# A nanobody against p-cresol methylhydroxylase

The target is bacterial p-cresol methylhydroxylase, possibly only one domain of it.

Target sequence: MKSAIRTTIAMAALLGAALPAAGAEPEGKEVFDRYCIHCHGPGNETPGTLQLARTRGKELALLTERTDLAPEYIRHVVRHGLRSMPAFVPSELTDAHLEALVRYLTAGR

Starting nanobody, numbered sequentially along the chain: QVQLVESGGGLVQPGRSLRLSCAASGYTVSDYSNAWYRQAPGKQRELVASIFDDGTTTYADSVKGRFTISRDNGKNTVYLQMNSLKPEDTAVYYCNVLDRPYWGQGTQVTVSS

Modelled complex:
Amino acid sequence: MKSAIRTTIAMAALLGAALPAAGAEPEGKEVFDRYCIHCHGPGNETPGTLQLARTRGKELALLTERTDLAPEYIRHVVRHGLRSMPAFVPSELTDAHLEALVRYLTAGR
Amino acid sequence: QVQLVESGGGLVQPGRSLRLSCAASGYTVSDYSNAWYRQAPGKQRELVASIFDDGTTTYADSVKGRFTISRDNGKNTVYLQMNSLKPEDTAVYYCNVLDRPYWGQGTQVTVSS
Repeated sequence: MKSAIRTTIAMAALLGAALPAAGAEPEGKEVFDRYCIHCHGPGNETPGTLQLARTRGKELALLTERTDLAPEYIRHVVRHGLRSMPAFVPSELTDAHLEALVRYLTAGR
Repeated sequence: QVQLVESGGGLVQPGRSLRLSCAASGYTVSDYSNAWYRQAPGKQRELVASIFDDGTTTYADSVKGRFTISRDNGKNTVYLQMNSLKPEDTAVYYCNVLDRPYWGQGTQVTVSS
């Protein structure tokens, strides 16, 4: 009589191995929407956009419409703050999230 | 209107120094973050040095220790002191305001033996 020892193939699906295919890093828009949009969103009443309108002019006020922001400038301001804008430490906004944000804000170039 | 006028470029031998100047009008240099970029033939423009409105400076790795960015608020001018120049520093150098879309005409720096 043949043994019925049935080895179940671990359907390891390797879905874990497909982590990169599931968007391993947050999109820069998601980072912006989580940390930035409440101050830098559209409209004349968000405090970051309003302050930039006063200091830089209306044409440069909305960050998501800018095509001229230098990546190093974004990194500096996010990590060190600017006037009333708070600094974001790496435990709050990781380096990987910062780079995604930089790519998002500079992609319209 | 913002105007940026670069000067101080020239032809120099390797190991020599140049000082670039960026005379600004239409804004106060101490209220903004200023930068120097360079563009070699056939290459993309690259950030060389920045001086932020809080006085912090940063440099590209290729120029760290050789180049110094500074400003003179009384003259409304941003400087780039370039020491120990190398042939690979040959480029057109531009000054810029980091969060505004203004560029000067540039000044040529050529380092050749």

Every structure and every effect on binding described here comes from computation, not experiment.

## 1. Candidate D54E

The binder's D54, in CDR2, hydrogen-bonds to target H76. After D54E, the binder is predicted to bind as before. Glutamate keeps the bond, so the extra reach seems to add nothing. The starting design remains the parent, the best design so far.

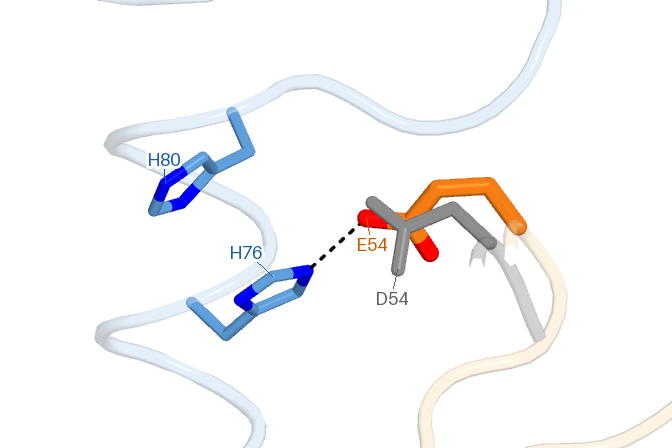
D54E near target H76 and H80, with the old side chain gray, the new one orange and target residues blue. Only one of the repeated predictions is pictured each time, with dashes for its possible hydrogen bonds; the description keeps to bonds found in a majority of the models.

## 2. Candidate D99A

In CDR3, D99 lies against target R56 and Y73, forming a salt bridge with the first and a hydrogen bond with the second, while its backbone bonds to target R66. Introducing D99A lowers the predicted affinity. No reliable binding pose emerges, plausibly because a methyl group cannot replace the carboxylate's polar contacts. D99 stays.

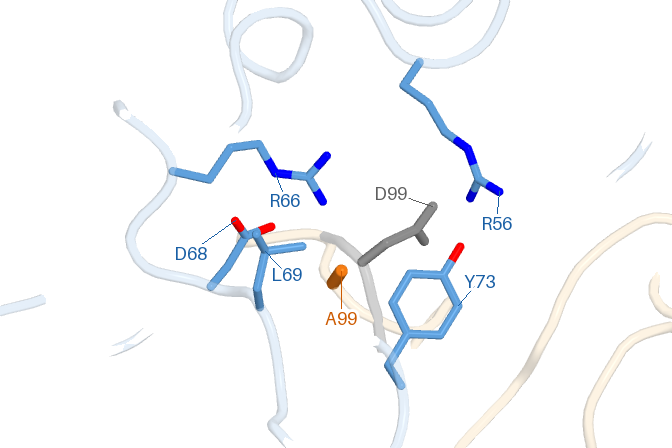
D99A with target R56, R66, D68, L69 and Y73.

## 3. Candidate P101R

P101, also in CDR3, rests on target L60 and D68. With P101R, computed binding is about equal to the parent's. Arginine touches only D68, without a salt bridge. Binder D53 gains a salt bridge to target R83, but binder D54 and D99 lose their hydrogen bonds to H76 and Y73. These changes may cancel, and the parent stands.

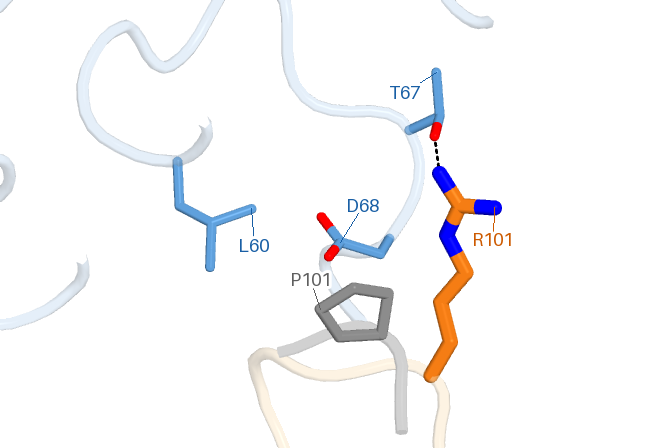
P101R with target L60, T67 and D68.

## 4. Candidate D31E

D31 in CDR1 only grazes target R56. After D31E, the binder is expected to bind much as before. Glutamate brushes target R83 instead, and binder R100 loses contact with target L60. Neither acid engages the target firmly, which probably explains the indifference. The substitution is dropped.

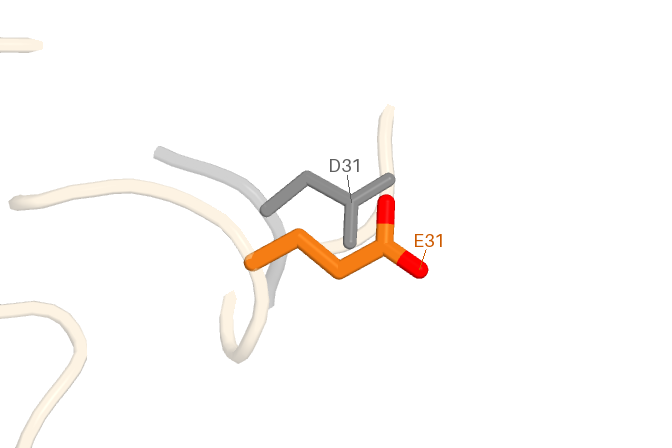
D31E, with no target residue close enough to be drawn.

## 5. Candidate D53N

D53 in CDR2 makes only glancing contact with target L82. Introducing D53N leaves the predicted affinity essentially unchanged. Asparagine is equally peripheral, suggesting that the charge contributes little on so short a side chain. Binder Y32 loses its hydrogen bond to the backbone of target T55, at no evident cost. The parent is kept.

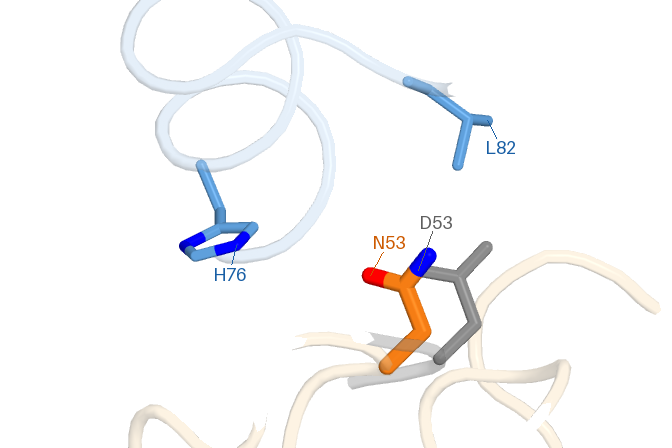
D53N with target H76 and L82.

## 6. Candidate D53E + T56I

D53 skims target L82, while its CDR2 neighbor T56 lies against target H76. With D53E + T56I, modelled binding is stronger than the parent's.

The longer E53 forms a salt bridge with target R56, hydrogen-bonds to Y73 and packs against L82. Binder I56 spreads its hydrocarbon surface over both H76 and H80, a helical turn apart on the target. Either substitution could account for the gain, and their shares cannot be separated. This candidate becomes the parent.

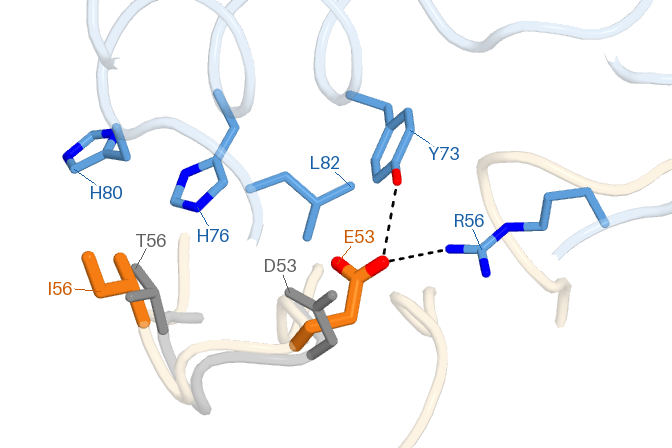
D53E + T56I with target R56, Y73, H76, H80 and L82.

## 7. Candidate D99M

D99 still contacts target R56, R66 and Y73. After D99M, the binder is predicted to bind more loosely. As with alanine, the model finds no dependable pose. That both a small and a long nonpolar residue fall short suggests that the carboxylate matters more than bulk. D99 is retained.

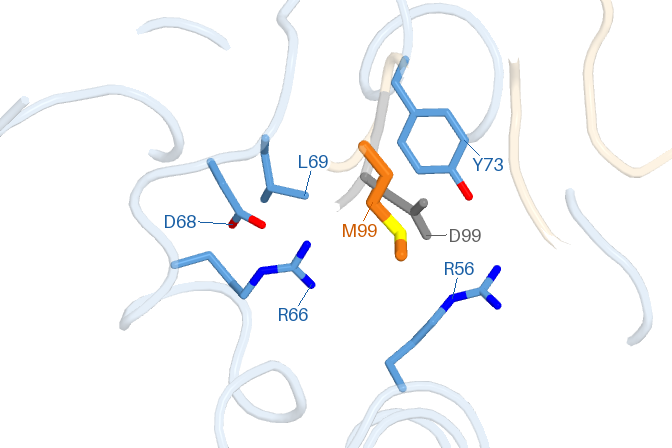
D99M with target R56, R66, D68, L69 and Y73.

## 8. Candidate I56Y

Binder I56 covers target H76 and H80. Introducing I56Y leaves the computed affinity about where it was. Tyrosine touches both histidines, so the ring seems merely to do isoleucine's job. Elsewhere, the backbone of binder D31 bonds to target R56, and binder E53 settles against target Y73 while D99 loses its hydrogen bond there. Isoleucine stays.

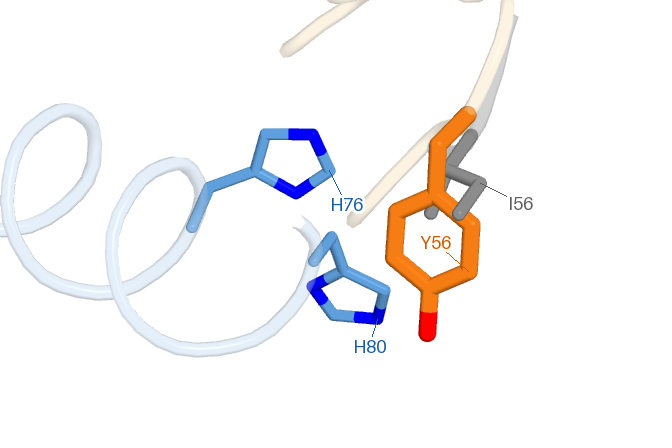
I56Y with target H76 and H80.

## 9. Candidate S33N

S33 in CDR1 sits against target Y73. With S33N, predicted binding is weaker than the parent's. Asparagine keeps that contact and binder E53 gains a salt bridge to target R83, but binder D99 no longer packs against target R56. The larger amide may crowd the area around Y73. Serine is kept.

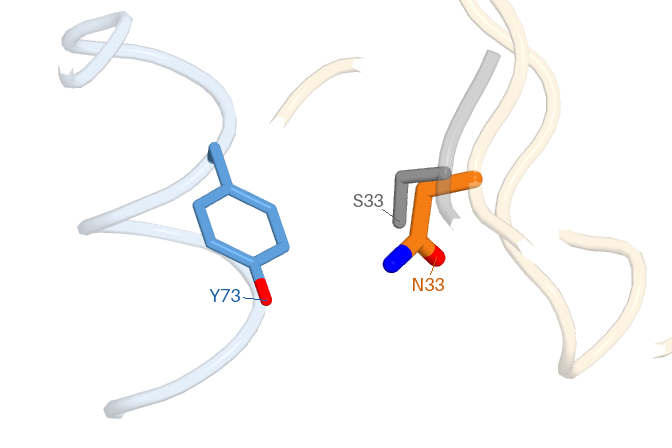
S33N with target Y73.

## 10. Candidate L98Y

L98 in CDR3 also leans on target Y73. After L98Y, the binder is expected to bind more tightly. Tyrosine contacts target A70 as well as Y73, and two salt bridges appear, from binder E53 to target R83 and from binder D99 to target R66. The broad ring probably covers more surface and may help position the neighboring D99. This is the new parent.

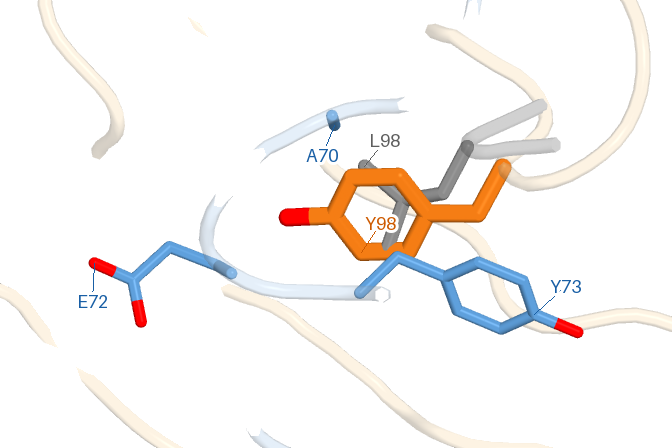
L98Y with target A70, E72 and Y73.

## 11. Candidate Y32S

Y32 in CDR1 lies against target R56. Introducing Y32S raises the predicted affinity. Serine makes no stable target contact, binder D99 loses its hydrogen bond to target Y73, and binder R100 comes close to the like-charged target R56. These contacts do not explain the gain. Y32S is carried forward.

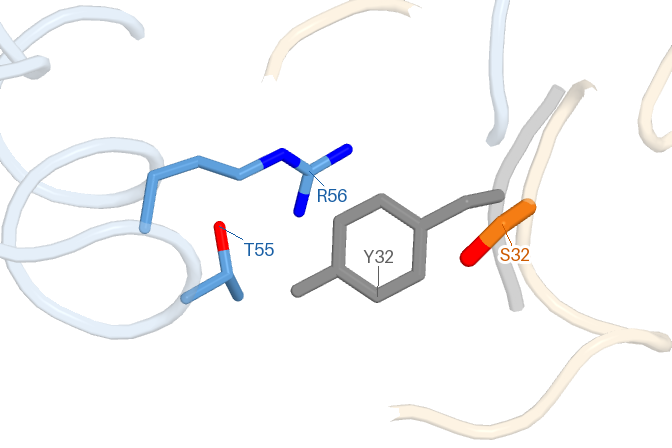
Y32S with target T55 and R56.

## 12. Candidate F52N + D54E

In CDR2, F52 packs against target Y73 and H76, and D54 hydrogen-bonds to H76. With F52N + D54E, computed binding is far weaker than the parent's, and no credible pose is found.

D54E alone was neutral in the starting design, so suspicion falls on F52N, although it is not tested singly. A small polar amide would be a poor replacement for a phenyl ring that meets two aromatic side chains. Both substitutions are discarded.

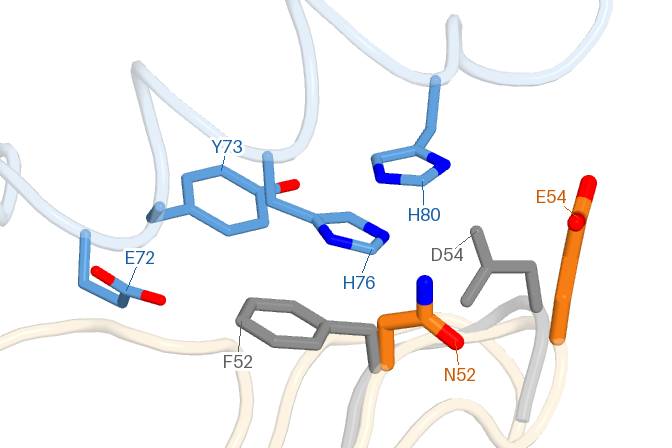
F52N + D54E laid onto the parent's pose, with target E72, Y73, H76 and H80.

## 13. Candidate I56V + Y98G

Binder I56 spans target H76 and H80, and binder Y98 covers target A70 and Y73. After I56V + Y98G, the binder is expected to bind more loosely.

Valine reaches only H76, and glycine offers only a backbone hydrogen bond to A70. Binder E53 trades target R83 for R56 and Y73, and binder D99 loses its salt bridge to target R66. Reduced packing at either substituted position could be responsible. The parent is unchanged.

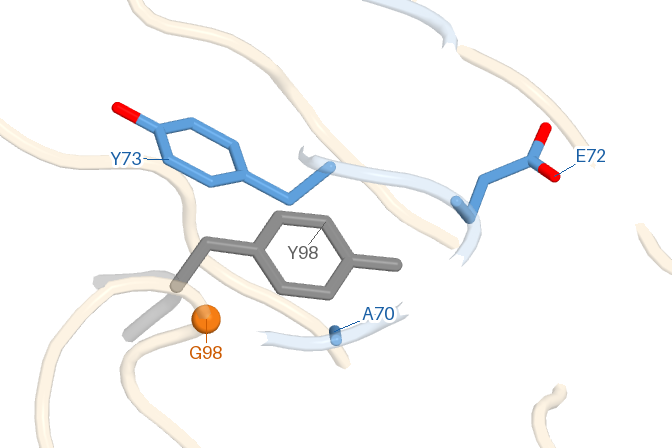
Y98G with target A70, E72 and Y73.

## 14. Candidate I56Y

Binder I56 still touches target H76 and H80, but the parent now also carries Y98 and S32. Introducing I56Y here lowers the predicted affinity. Tyrosine contacts H76 alone, whereas in candidate 8 it reached both histidines and was neutral. Covering H80 therefore seems to matter more than size. I56 stays.

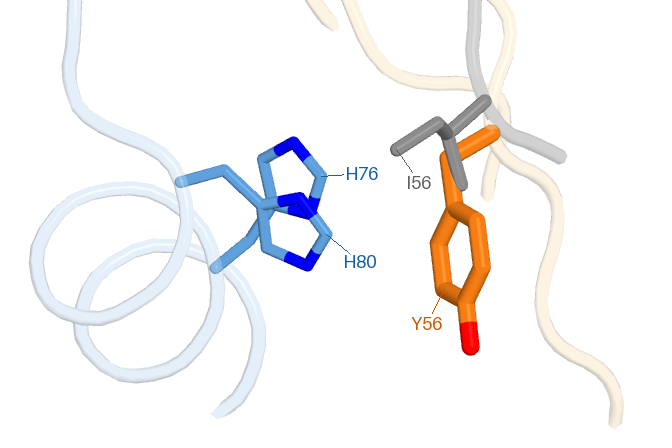
I56Y with target H76 and H80.

## 15. Candidate Y98L

Binder Y98 rests on target A70 and Y73. With the reversion Y98L, modelled binding is weaker than the parent's. Leucine keeps only the Y73 contact, and the salt bridge from binder D99 to target R66 disappears. This mirrors candidate 10 and supports the inference that the ring both adds packing and helps its neighbor. Y98 is retained.

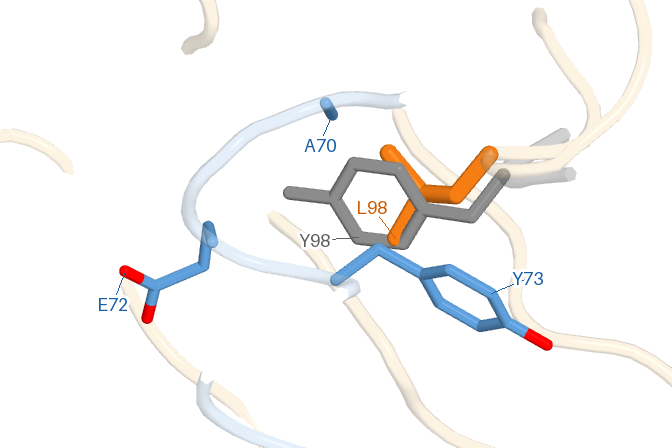
Y98L with target A70, E72 and Y73.

## 16. Candidate P101R

Binder P101 contacts target L60 and D68, now in a parent with four substitutions. After P101R, the binder is predicted to bind more tightly. Arginine keeps both contacts and adds a salt bridge to D68.

The pose also shifts: binder Y98 leaves target A70 and Y73, and binder E53 exchanges target R83 for R56 and Y73. The D68 salt bridge, absent in the neutral candidate 3, may explain the different outcome, though the rearrangement could contribute too. P101R is kept.

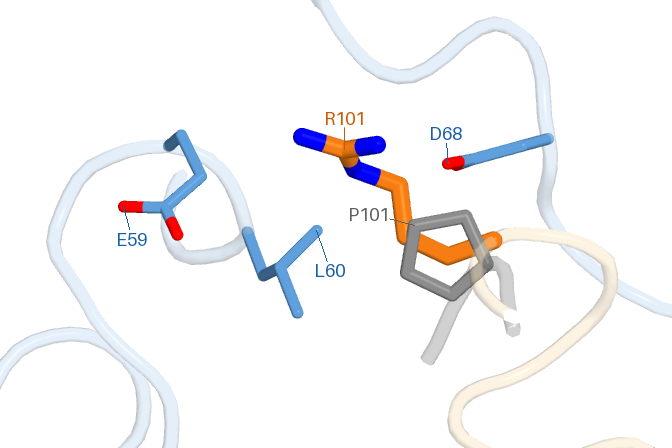
P101R with target E59, L60 and D68.

## What the target wants from a binder

The best design carries Y32S + D53E + T56I + L98Y + P101R. It has a confidently modelled interface and is predicted to bind far better than the starting nanobody.

Final sequence: QVQLVESGGGLVQPGRSLRLSCAASGYTVSDSSNAWYRQAPGKQRELVASIFEDGITTYADSVKGRFTISRDNGKNTVYLQMNSLKPEDTAVYYCNVYDRRYWGQGTQVTVSS

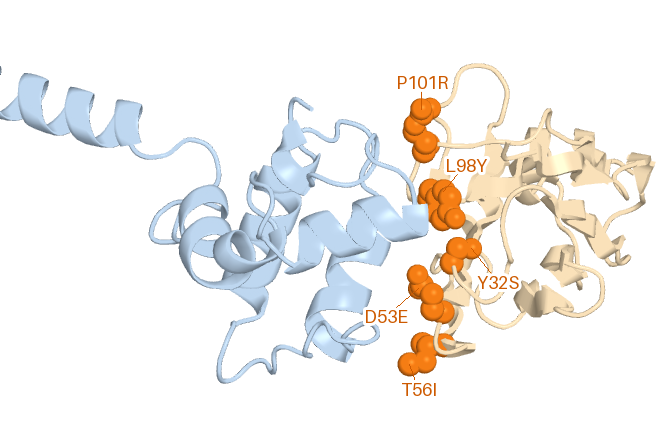
The final complex, with the target pale blue, the binder pale orange and the side chains that differ from the start as orange spheres.

On the target helix bearing Y73, H76 and H80, the predictions favor close packing: an aromatic binder F52 against Y73 and H76, a small S33 beside Y73, and I56 across both histidines. Either acid at binder position 54 can hydrogen-bond to H76.

Around this helix, they favor complementary charges with enough reach. In the final pose, binder E53 pairs with target R56, D99 with target R66, and R101 with target D68. Tyrosine is preferred at binder position 98, where it ends up against target R56 and L60. Serine is preferred to tyrosine at position 32, for reasons that remain unclear.

The predictions argue against nonpolar replacements for binder D99, asparagine at 33, smaller residues at 98, tyrosine at 56 when it misses H80 and, probably, loss of the ring at 52. They also favor retesting neutral substitutions as the parent changes, since I56Y and P101R each behave differently in a later background.